Side-chain swaps in a nanobody against a Dyadobacter class IV aminotransferase

The target, a class IV aminotransferase from Dyadobacter: MLCLETICIENRELKNLSYHEARLNKTRRELWGYEDEWDLNALLKVPDHVTESMHKCRVVYSKGIDKIQWEPYSPRAIRKIRRVYDDEIDYRYKYDNRDALNTLFAQRGDADEILIIKNGLVTDSNYCNVAFFDGTRWLTPASPLLPGTRRAHLLDEGIIQTAEIRESDIAKFSRIRLFNAMVDWAHAATLDVSLIA

The starting nanobody, numbered sequentially along the chain, as is the target: QVQLQESGGGLVQAGGSLRLSCAASGRISSNFVFGWFRQAPGKEREFVTAISYSGRSTNYADSVKGRFTISRDNAKNTAYLQMNSLKPEDTAVYYCAGLNPFPGGSRGDYDYWGQGTQVTVSS

Predicted starting complex, target first:
């Protein structure tokens, strides 16, 4: 069993590294009982071939580092979201195996993304945490599938707040915003909730 | 690029069974997902079922649960859809679909579609 961290690189700089490090060290302790703590700043050096454009760094790990991959990244446009349902999905750690998420994502048809409903509650998209606008505040599901690193940062800064969000509550909000480690809050895809089918 | 070829469609009486096949060729990732969609006349294409590369994750539309079973043979890059207890409502063109994610990538060409195979269930 392997886990991964997906780290944004812009202008050859690793972004939010302290949040990725905290999650990685917590995962290794909780999932496998490893108590040594890694310093990602010491372990990761941006290779010379990485340009100033946006890149993704994938760190695949367990007891040790299995591999580190560096790839160009371009965000996809998101214009339509499809609801999908899975009451049994378990993604509480960022597993390298995405079998369950991939089969859900395959259900999107002509949509660009999915919104995963678990036991009647809104959780995550395939690639993102989500937040909903109620006219005053941005609210994020209290029980996501995976607590993302950017979600943690936005909560610490008070930009988003947690709430229990039922599927039936979606129509009470005006907007949904999808965000992850690669897509910052200011530039995150933001849609009218009517585009969630 | 990935190409998908369906086979096994036809005419069957209500209560009967059919088995569809979808052979994939080209560059297949170790995360490749097979899916089946269907489109009845005058309706939007709807999801039927999907199976992960490992075969351990499957999803079914509620309308087919308990009657349809998806499986795959990775040595042949082929998926199968066993359709039992067929109803006239199952009449549609059935499309094989594929999701071929590249590791770590936001690269295009995630979705591939076959040409479709007609399934007709007579009452």
């Amino acid at each position: 069993m392997l886990c991964l961290e997906t780290i944004c690189i812009e202008n050859r700089e690793l972004k939010n590294l302290s949040y990725h490090e905290a999650r990685l060290n917590k995962t290794r302790r909780e999932l496998w009982g490893y108590e040594d703590e890694w310093d990602l700043n010491a372990l990761l050096k941006v290779p010379d071939h990485v340009t100033e454009s946006m890149h993704k760094c994938r760190v695949v790990y367990s007891k040790g580092i299995d591999k580190i991959q560096w790839e160009p990244y371009s965000p996809r446009a998101i214009r339509k979201i499809r609801r999908v349902y899975d009451d049994e999905i378990d993604y509480r750690y960022k597993y390298d195996n995405r079998d369950a998420l991939n089969t859900l994502f395959a259900q999107r048809g002509d949509a660009d993304e999915i919104l995963i409903i678990k036991n009647g509650l809104v959780t995550d998209s395939n690639y993102c945490n989500v937040a909903f606008f109620d006219g005053t505040r941005w609210l994020t599901p209290a029980s996501p599938l995976l607590p993302g690193t950017r979600r943690a940062h936005l909560l610490d800064e008070g930009i988003i707040q947690t709430a229990e969000i039922r599927e039936s509550d979606i129509a009470k909000f005006s907007r949904i915003r999808l965000f992850n480690a690669m897509v910052d809050w200011a530039h995150a895809a933001t849609l009218d909730v009517s585009l969630i089918a | 690029q990935v190409q998908l070829q369906e086979s096994g469609g036809g005419l069957v009486q209500a209560g009967g069974s059919l088995r569809l096949s979808c052979a994939a060729s080209g560059r297949i990732s170790s995360n490749f997902v097979f899916g089946w969609f269907r489109q009845a006349p005058g309706k939007e294409r709807e999801f039927v079922t999907a199976i992960s590369y490992s075969g351990r994750s499957t999803n079914y539309a509620d309308s087919v649960k308990g009657r349809f079973t998806i499986s795959r043979d990775n040595a042949k890059n082929t998926a199968y859809l066993q359709m039992n207890s067929l109803k006239p409502e199952d009449t549609a063109v059935y499309y094989c679909a594929g999701l071929n994610p590249f590791p770590g990538g936001s690269r295009g060409d995630y979705d591939y579609w076959g040409q479709g195979t007609q399934v007709t269930v007579s009452s």

All structures and binding effects described here come from computation, not from measurement.

Round 1 makes the swap S106A in CDR3 of the starting design, the first template. The binder's Ser106 rests against the target's Tyr73 and hydrogen-bonds to the backbone of its Ser74. Predicted affinity is lower, and the swap is dropped. The variant cannot be placed reliably on the target, but alanine lacks the hydroxyl, which probably helps tether CDR3 to this loop.

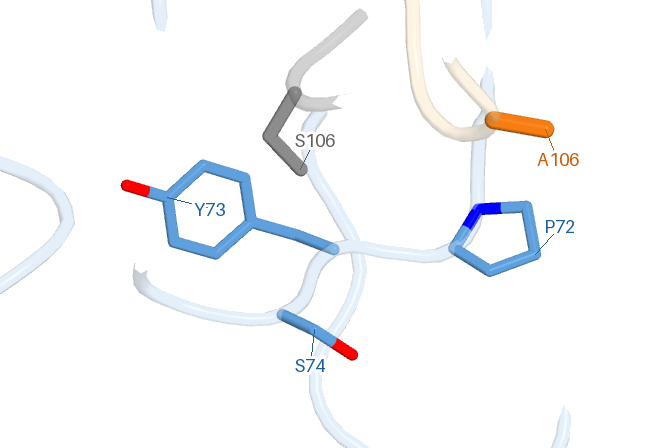
S106A beside target Pro72, Tyr73 and Ser74, with the variant laid onto the earlier design's pose, the old side chain gray, the new one orange and target residues blue. Throughout, dashed lines are the polar contacts of just the one model drawn; a bond that most other predictions lack is treated as absent in the text.

Round 2 tests N59L in CDR2, where the binder's Asn59 hydrogen-bonds to Thr103 on a target helix. The variant is predicted to bind worse and is set aside. Its pose is uncertain. Leucine is close to asparagine in size but has no polar side-chain group, so the lost hydrogen bond is the likely cost.

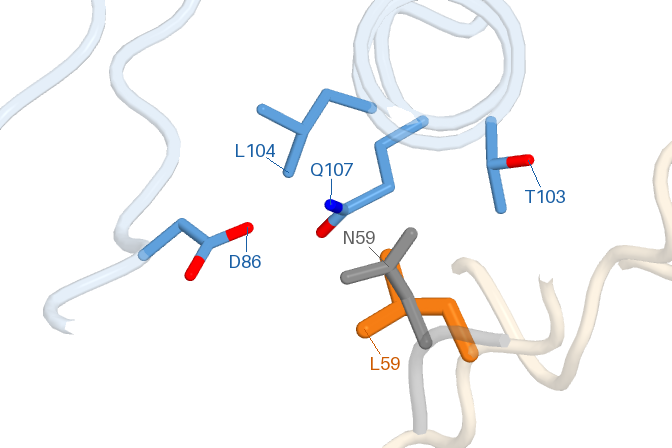
N59L with target Asp86, Thr103, Leu104 and Gln107.

In round 3, D111G replaces the CDR3 aspartate that forms a salt bridge with the target's Arg108. Predicted affinity is far lower, so Asp111 stays. No dependable pose emerges. Glycine removes the side chain and also loosens the backbone near the base of CDR3, so the loss need not be due to charge alone.

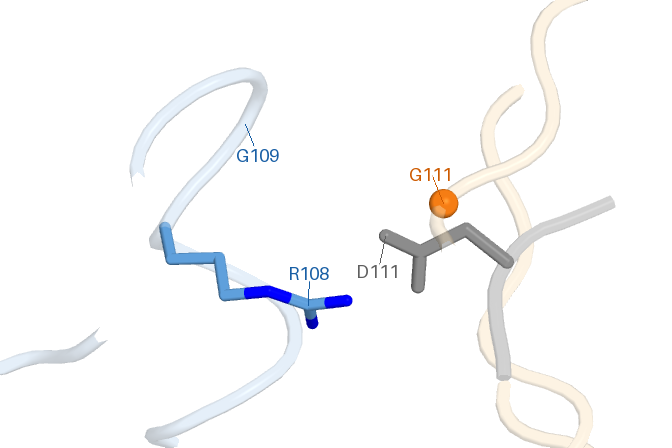
D111G with target Arg108 and Gly109.

Round 4 introduces F34M at a CDR1 position with no lasting target contact. This design is predicted to bind better and becomes the template. Met34 also stays clear of the target. Elsewhere, the binder's Pro101 settles against target Asn102, while its framework Phe37 leaves target Gln107. The contacts offer no direct explanation, though altered packing within the nanobody might reposition its loops.

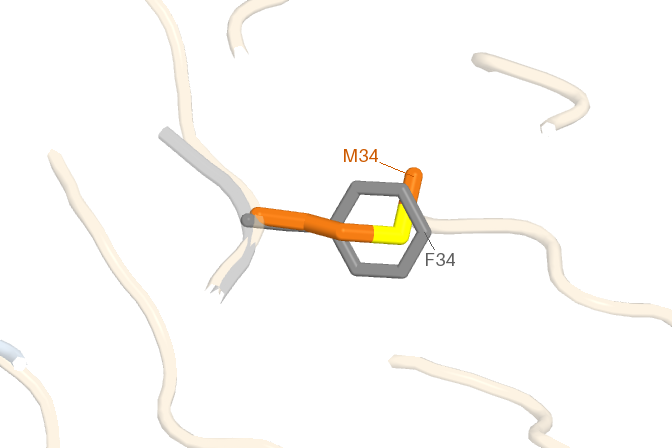
F34M, with no target residue near enough to be drawn.

Round 5 makes G104E in CDR3, where the glycine only grazes the target's Lys56 and Tyr73. Predicted affinity is far higher, and the swap joins F34M in the template. Glu104 forms a salt bridge with target Lys56, hydrogen-bonds to Thr6 and lies against Thr6 and Arg58, while its backbone bonds to Tyr73. The binder also gains hydrogen bonds from Asn59 to the backbone of target Leu104, and from its Phe102 backbone to target Tyr127. The carboxylate appears to complement a basic patch on the target's strands that glycine could not reach.

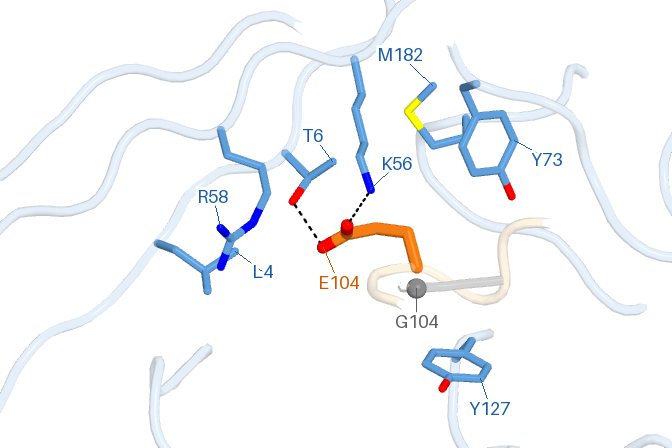
G104E among target Leu4, Thr6, Lys56, Arg58, Tyr73 and Tyr127.

Round 6 combines S52W/P101F/R107S. In CDR2, Ser52 sits against the target's Asp99. In CDR3, Pro101 lightly brushes target Asn102 and Tyr127, and Arg107 lies on target Ser74, the two backbones hydrogen-bonded. The combination is predicted to bind far worse and is discarded. The model yields no trustworthy pose. Tryptophan may crowd the helix and losing proline may relax CDR3, but the effects cannot be separated.

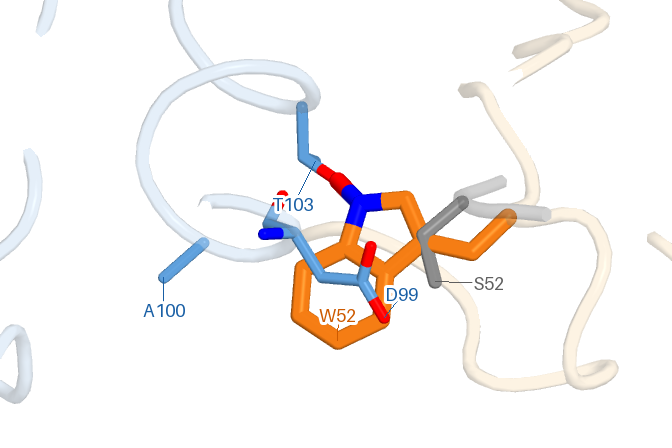
S52W with target Asp99, Ala100 and Thr103.

Round 7 applies G105F/S106T/D111W, all in CDR3. Gly105 skims the target's Tyr73, Pro75, Arg76 and Tyr127, Ser106 leans on Tyr73, and Asp111 pairs with Arg108. Predicted affinity is much lower, and the template stands. Phe105 only just reaches target Pro72, Thr106 holds no contact, and Trp111 lies on target Ala106 and Arg108 without a salt bridge. The backbones of binder Phe102 and Pro103 lose their bonds to target Tyr127 and Lys56, although Pro101 picks up one to Tyr127. Together, the larger residues seem to displace the loop.

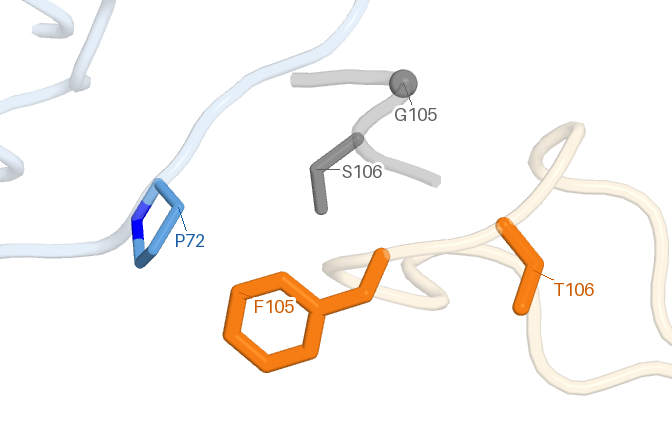
G105F and S106T near target Pro72, with the old binder laid onto the new pose.

Round 8 tries N59F/L99G/P101L. The binder's Asn59 hydrogen-bonds to target Thr103 and the Leu104 backbone, its Leu99 in CDR3 covers target Phe105 and Ala106, and its Pro101 has marginal contact with target Asn102 and Tyr127. The result is predicted to bind much worse and is not kept. Its placement is unresolved. Polar and nonpolar contacts with the helix are removed at once, and either loss could contribute, as could the loss of proline's rigidity.

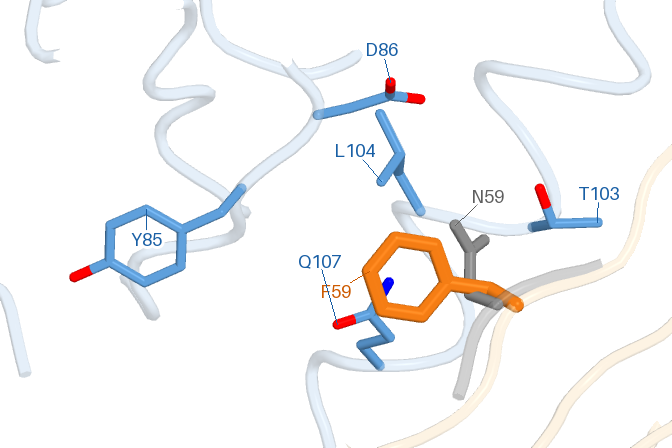
N59F with target Tyr85, Asp86, Thr103, Leu104 and Gln107.

In round 9, N100H alters a CDR3 residue that has no consistent contact with the target. Predicted affinity is lower, so Asn100 remains. His100 makes no such contact either, but the binder's Tyr110 comes away from target Arg76 and Phe105, while Pro101 meets target Asn102. The effect looks indirect, perhaps a change in loop shape.

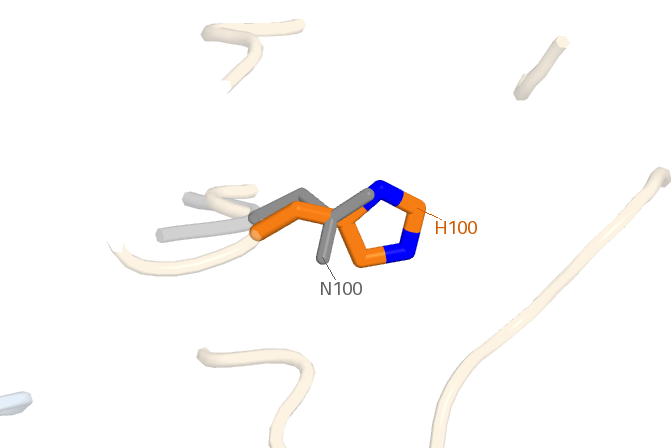
N100H, with no target residue within drawing range.

Round 10 brings together A50H/R107L/Y110E. Ala50 in CDR2 is just within reach of the target's Thr103 and Ala106, Arg107 adjoins target Ser74 through packing and a backbone bond, and Tyr110 lies against target Arg76, Phe105 and Tyr127. The variant is predicted to bind far worse, and none of the swaps is retained. No pose is well supported. Histidine may be too large for the space beside the helix, but this round cannot single it out.

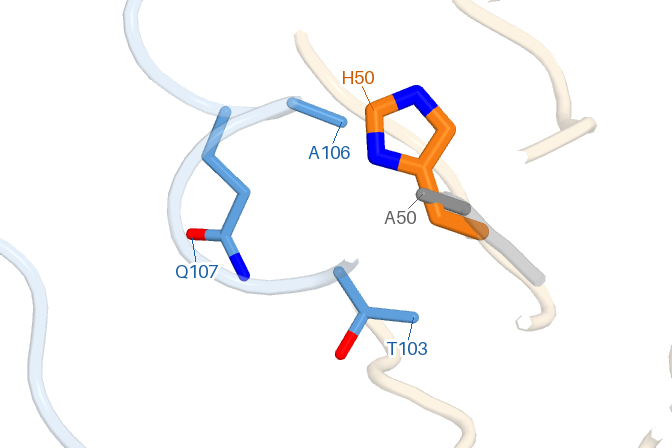
A50H with target Thr103, Ala106 and Gln107.

Round 11 tests I51L/S54L/G105Y. In CDR2, Ile51 grazes the target's Thr103 and Ser54 hydrogen-bonds to its Asp99, while Gly105 in CDR3 passes close to target Tyr73, Pro75, Arg76 and Tyr127. Predicted affinity is far lower, leaving the template unchanged. The binding mode is again uncertain. Leucine cannot replace the serine's hydrogen bond, and an aromatic ring at 105, as in round 7, may not fit where glycine does. Both explanations remain tentative.

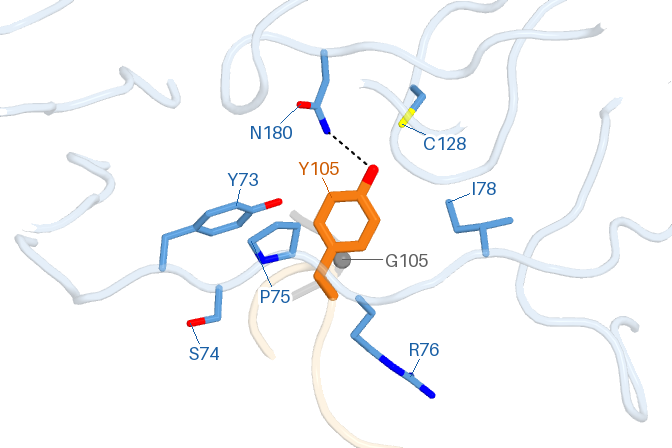
G105Y with nearby target residues, including Tyr73, Ser74, Pro75 and Arg76.

Round 12 makes the single swap L99N, at the binder leucine that rests on the target's Phe105 and Ala106. It is predicted to bind worse and is dropped. Asn99 only brushes target Phe105 and Arg108, and the binder's Tyr110 also loses hold of Phe105. A polar amide is probably a poor substitute for leucine on this nonpolar part of the helix.

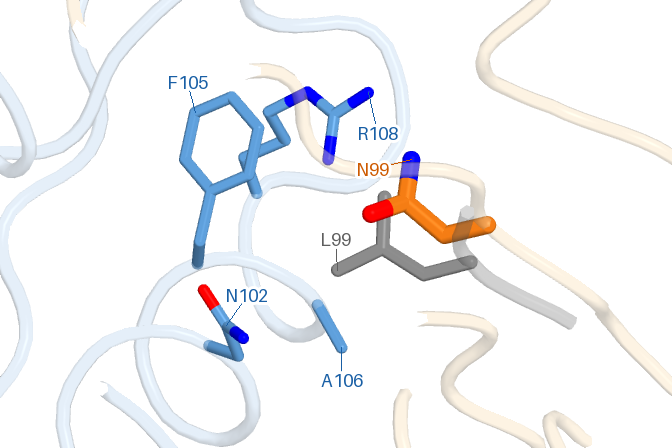
L99N with target Asn102, Phe105, Ala106 and Arg108.

Round 13 returns with D111T to the binder's salt bridge with target Arg108. Predicted affinity is about the same, and the template keeps aspartate. Thr111 hydrogen-bonds to the backbone of target Gly109 instead, amid small rearrangements elsewhere. The salt bridge therefore seems replaceable. Given the result for glycine in round 3, a compact polar side chain may matter more here than charge.

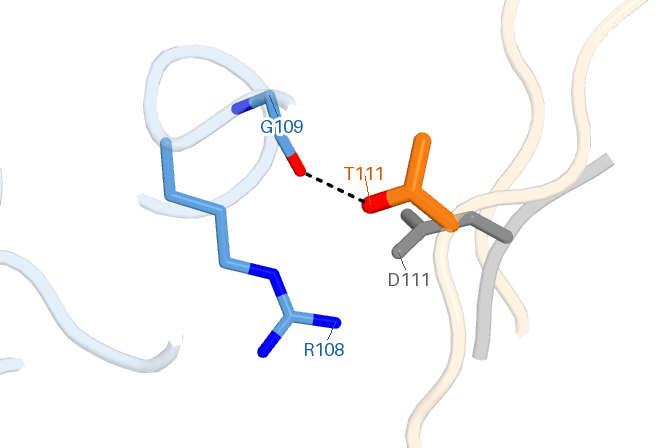
D111T with target Arg108 and Gly109.

In round 14, S52H changes only the CDR2 serine that sits against the target's Asp99. The variant is predicted to bind far worse, and Ser52 is kept. No reliable pose is found. Although histidine could in principle hydrogen-bond to aspartate, its ring probably needs more room than this site offers, which would also fit the tryptophan result in round 6.

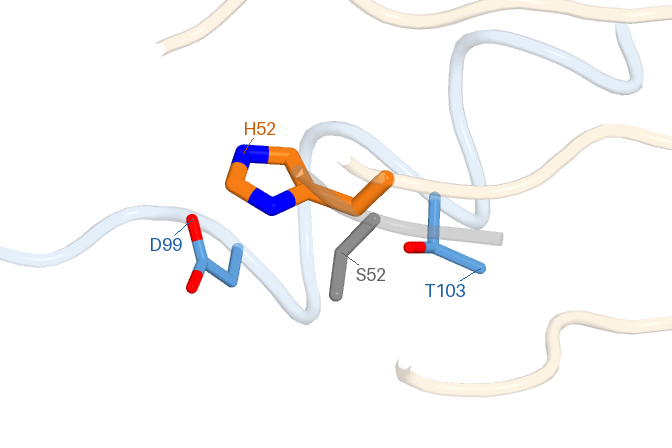
S52H with target Asp99 and Thr103.

Round 15 combines F102S/G108D/Y110Q in CDR3. Phe102 bonds through its backbone to the target's Tyr127, Gly108 has no regular contact, and Tyr110 lies on target Arg76, Phe105 and Tyr127. Predicted affinity is higher, and all three swaps enter the template. Ser102 preserves the backbone bond, while Asp108 and Gln110 make no persistent contact. The binder's Pro101, Pro103 and Glu104 now pack against target Asn102, Arg58 and Tyr73, respectively, although some contacts with target Thr103 and Lys56 are lost. The loop may seat better, or its added negative charge may suit the basic surroundings, but no single swap can be credited.

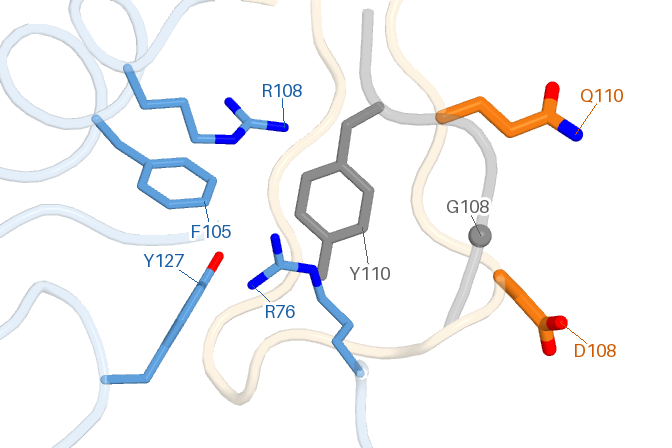
Y110Q and G108D with target Arg76, Phe105, Arg108 and Tyr127.

Round 16 makes the reversion E104G. By now the binder's Glu104 forms salt bridges with the target's Lys56 and Arg58, hydrogen-bonds to Thr6 and packs against Thr6, Lys56 and Tyr73. The revertant is predicted to bind worse, so glutamate stays. Gly104 retains only the backbone bond to Tyr73, and binder Asn59 loses its bond to the target's Leu104 backbone. A few contacts return elsewhere, but they seem not to make up for the carboxylate, in agreement with round 5.

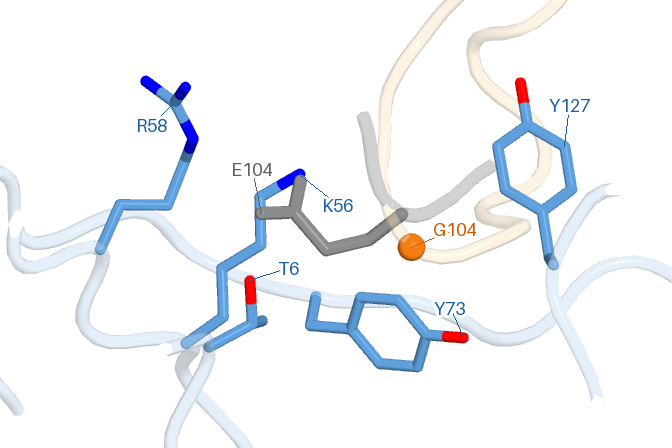
E104G with target Thr6, Lys56, Arg58, Tyr73 and Tyr127.

Round 17 tests S102R, where the binder's serine meets target Tyr127 through a backbone hydrogen bond. Predicted affinity is lower, and the swap is not adopted. Arg102 keeps that bond, but binder Glu104 trades its salt bridges with target Lys56 and Arg58 for one with Lys94, and the binder's Gly105 backbone releases target Tyr73. Positive charge this close to Glu104 may disturb its pairing with the basic patch.

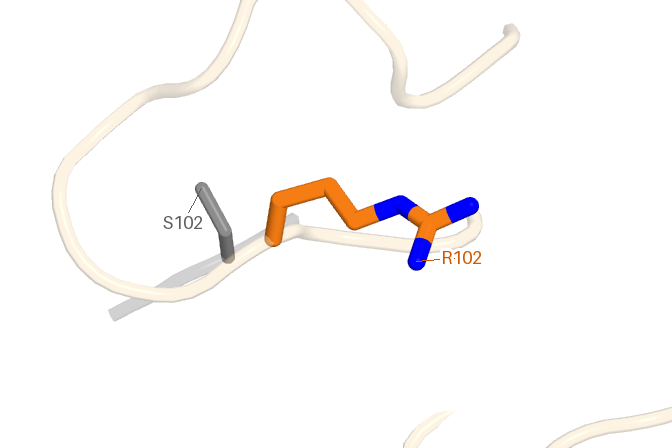
S102R, with no target residue close enough to be shown.

Round 18 applies I51A/S106V/R107L. The binder's Ile51 lightly touches target Thr103, Ser106 skims target Tyr73, Ser74 and Arg76, and Arg107 packs against target Ser74 and shares a backbone bond with it. The variant is predicted to bind much worse and is discarded. Ala51 still grazes Thr103, Val106 moves onto target Lys56, and Leu107 lacks the bond to Ser74. Binder Asn59 loses its hydrogen bonds to the helix, and binder Asp109 newly contacts target Phe105 and Tyr127. The interface seems to shift broadly, with no one swap clearly responsible.

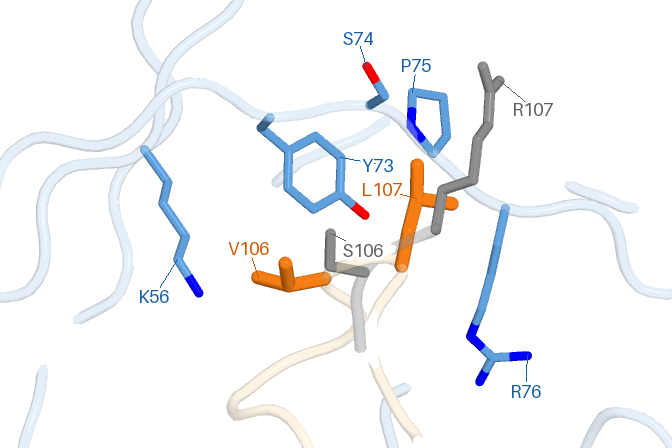
S106V and R107L with target Lys56, Tyr73, Ser74, Pro75 and Arg76.

The best design overall is the template from round 15, carrying F34M/F102S/G104E/G108D/Y110Q. Its predicted affinity is far higher than that of the starting nanobody, and its interface is modelled with confidence.

Its sequence: QVQLQESGGGLVQAGGSLRLSCAASGRISSNFVMGWFRQAPGKEREFVTAISYSGRSTNYADSVKGRFTISRDNAKNTAYLQMNSLKPEDTAVYYCAGLNPSPEGSRDDQDYWGQGTQVTVSS

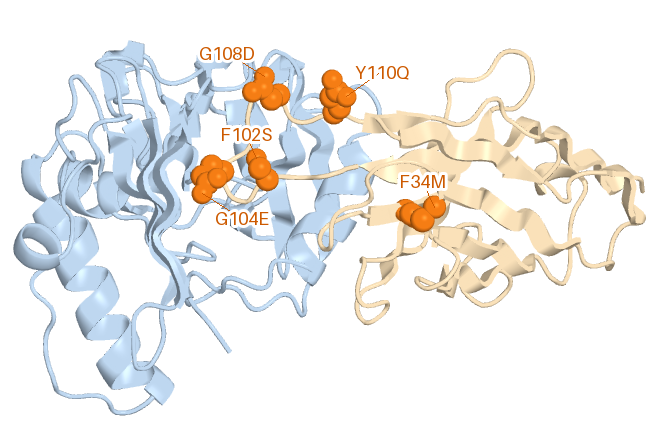
The whole final complex, with the target pale blue, the binder pale orange and side chains that differ from the start as orange spheres.

The predictions favor a binder that joins the target's basic strand patch to its helix from Asp99 to Arg108. The clearest preference is for glutamate at binder position 104, facing target Thr6, Lys56 and Arg58. Around it, the CDR3 backbone at 102, 104, 105 and 107 hydrogen-bonds to target Tyr127, Tyr73 and Ser74, so loop shape probably matters as well. Along the helix, they favor a small serine at binder position 52 beside target Asp99, asparagine at 59 for target Thr103 and Leu104, and nonpolar leucine at 99 over target Ala106. Binder Ser54 adds a hydrogen bond to Asp99, and framework Phe37 and Phe47 cover the helix's far end. Binder position 111 accepts aspartate or threonine, and away from direct contact, methionine is preferred to phenylalanine at 34.

The predictions disfavor a ring at binder position 52, leucine at 59, asparagine at 99, histidine at 100, arginine at 102, alanine at 106 and glycine at 104 or 111. Aromatic residues at 105 and replacements of Pro101 or Arg107 also warrant caution, although they were tested only alongside other swaps.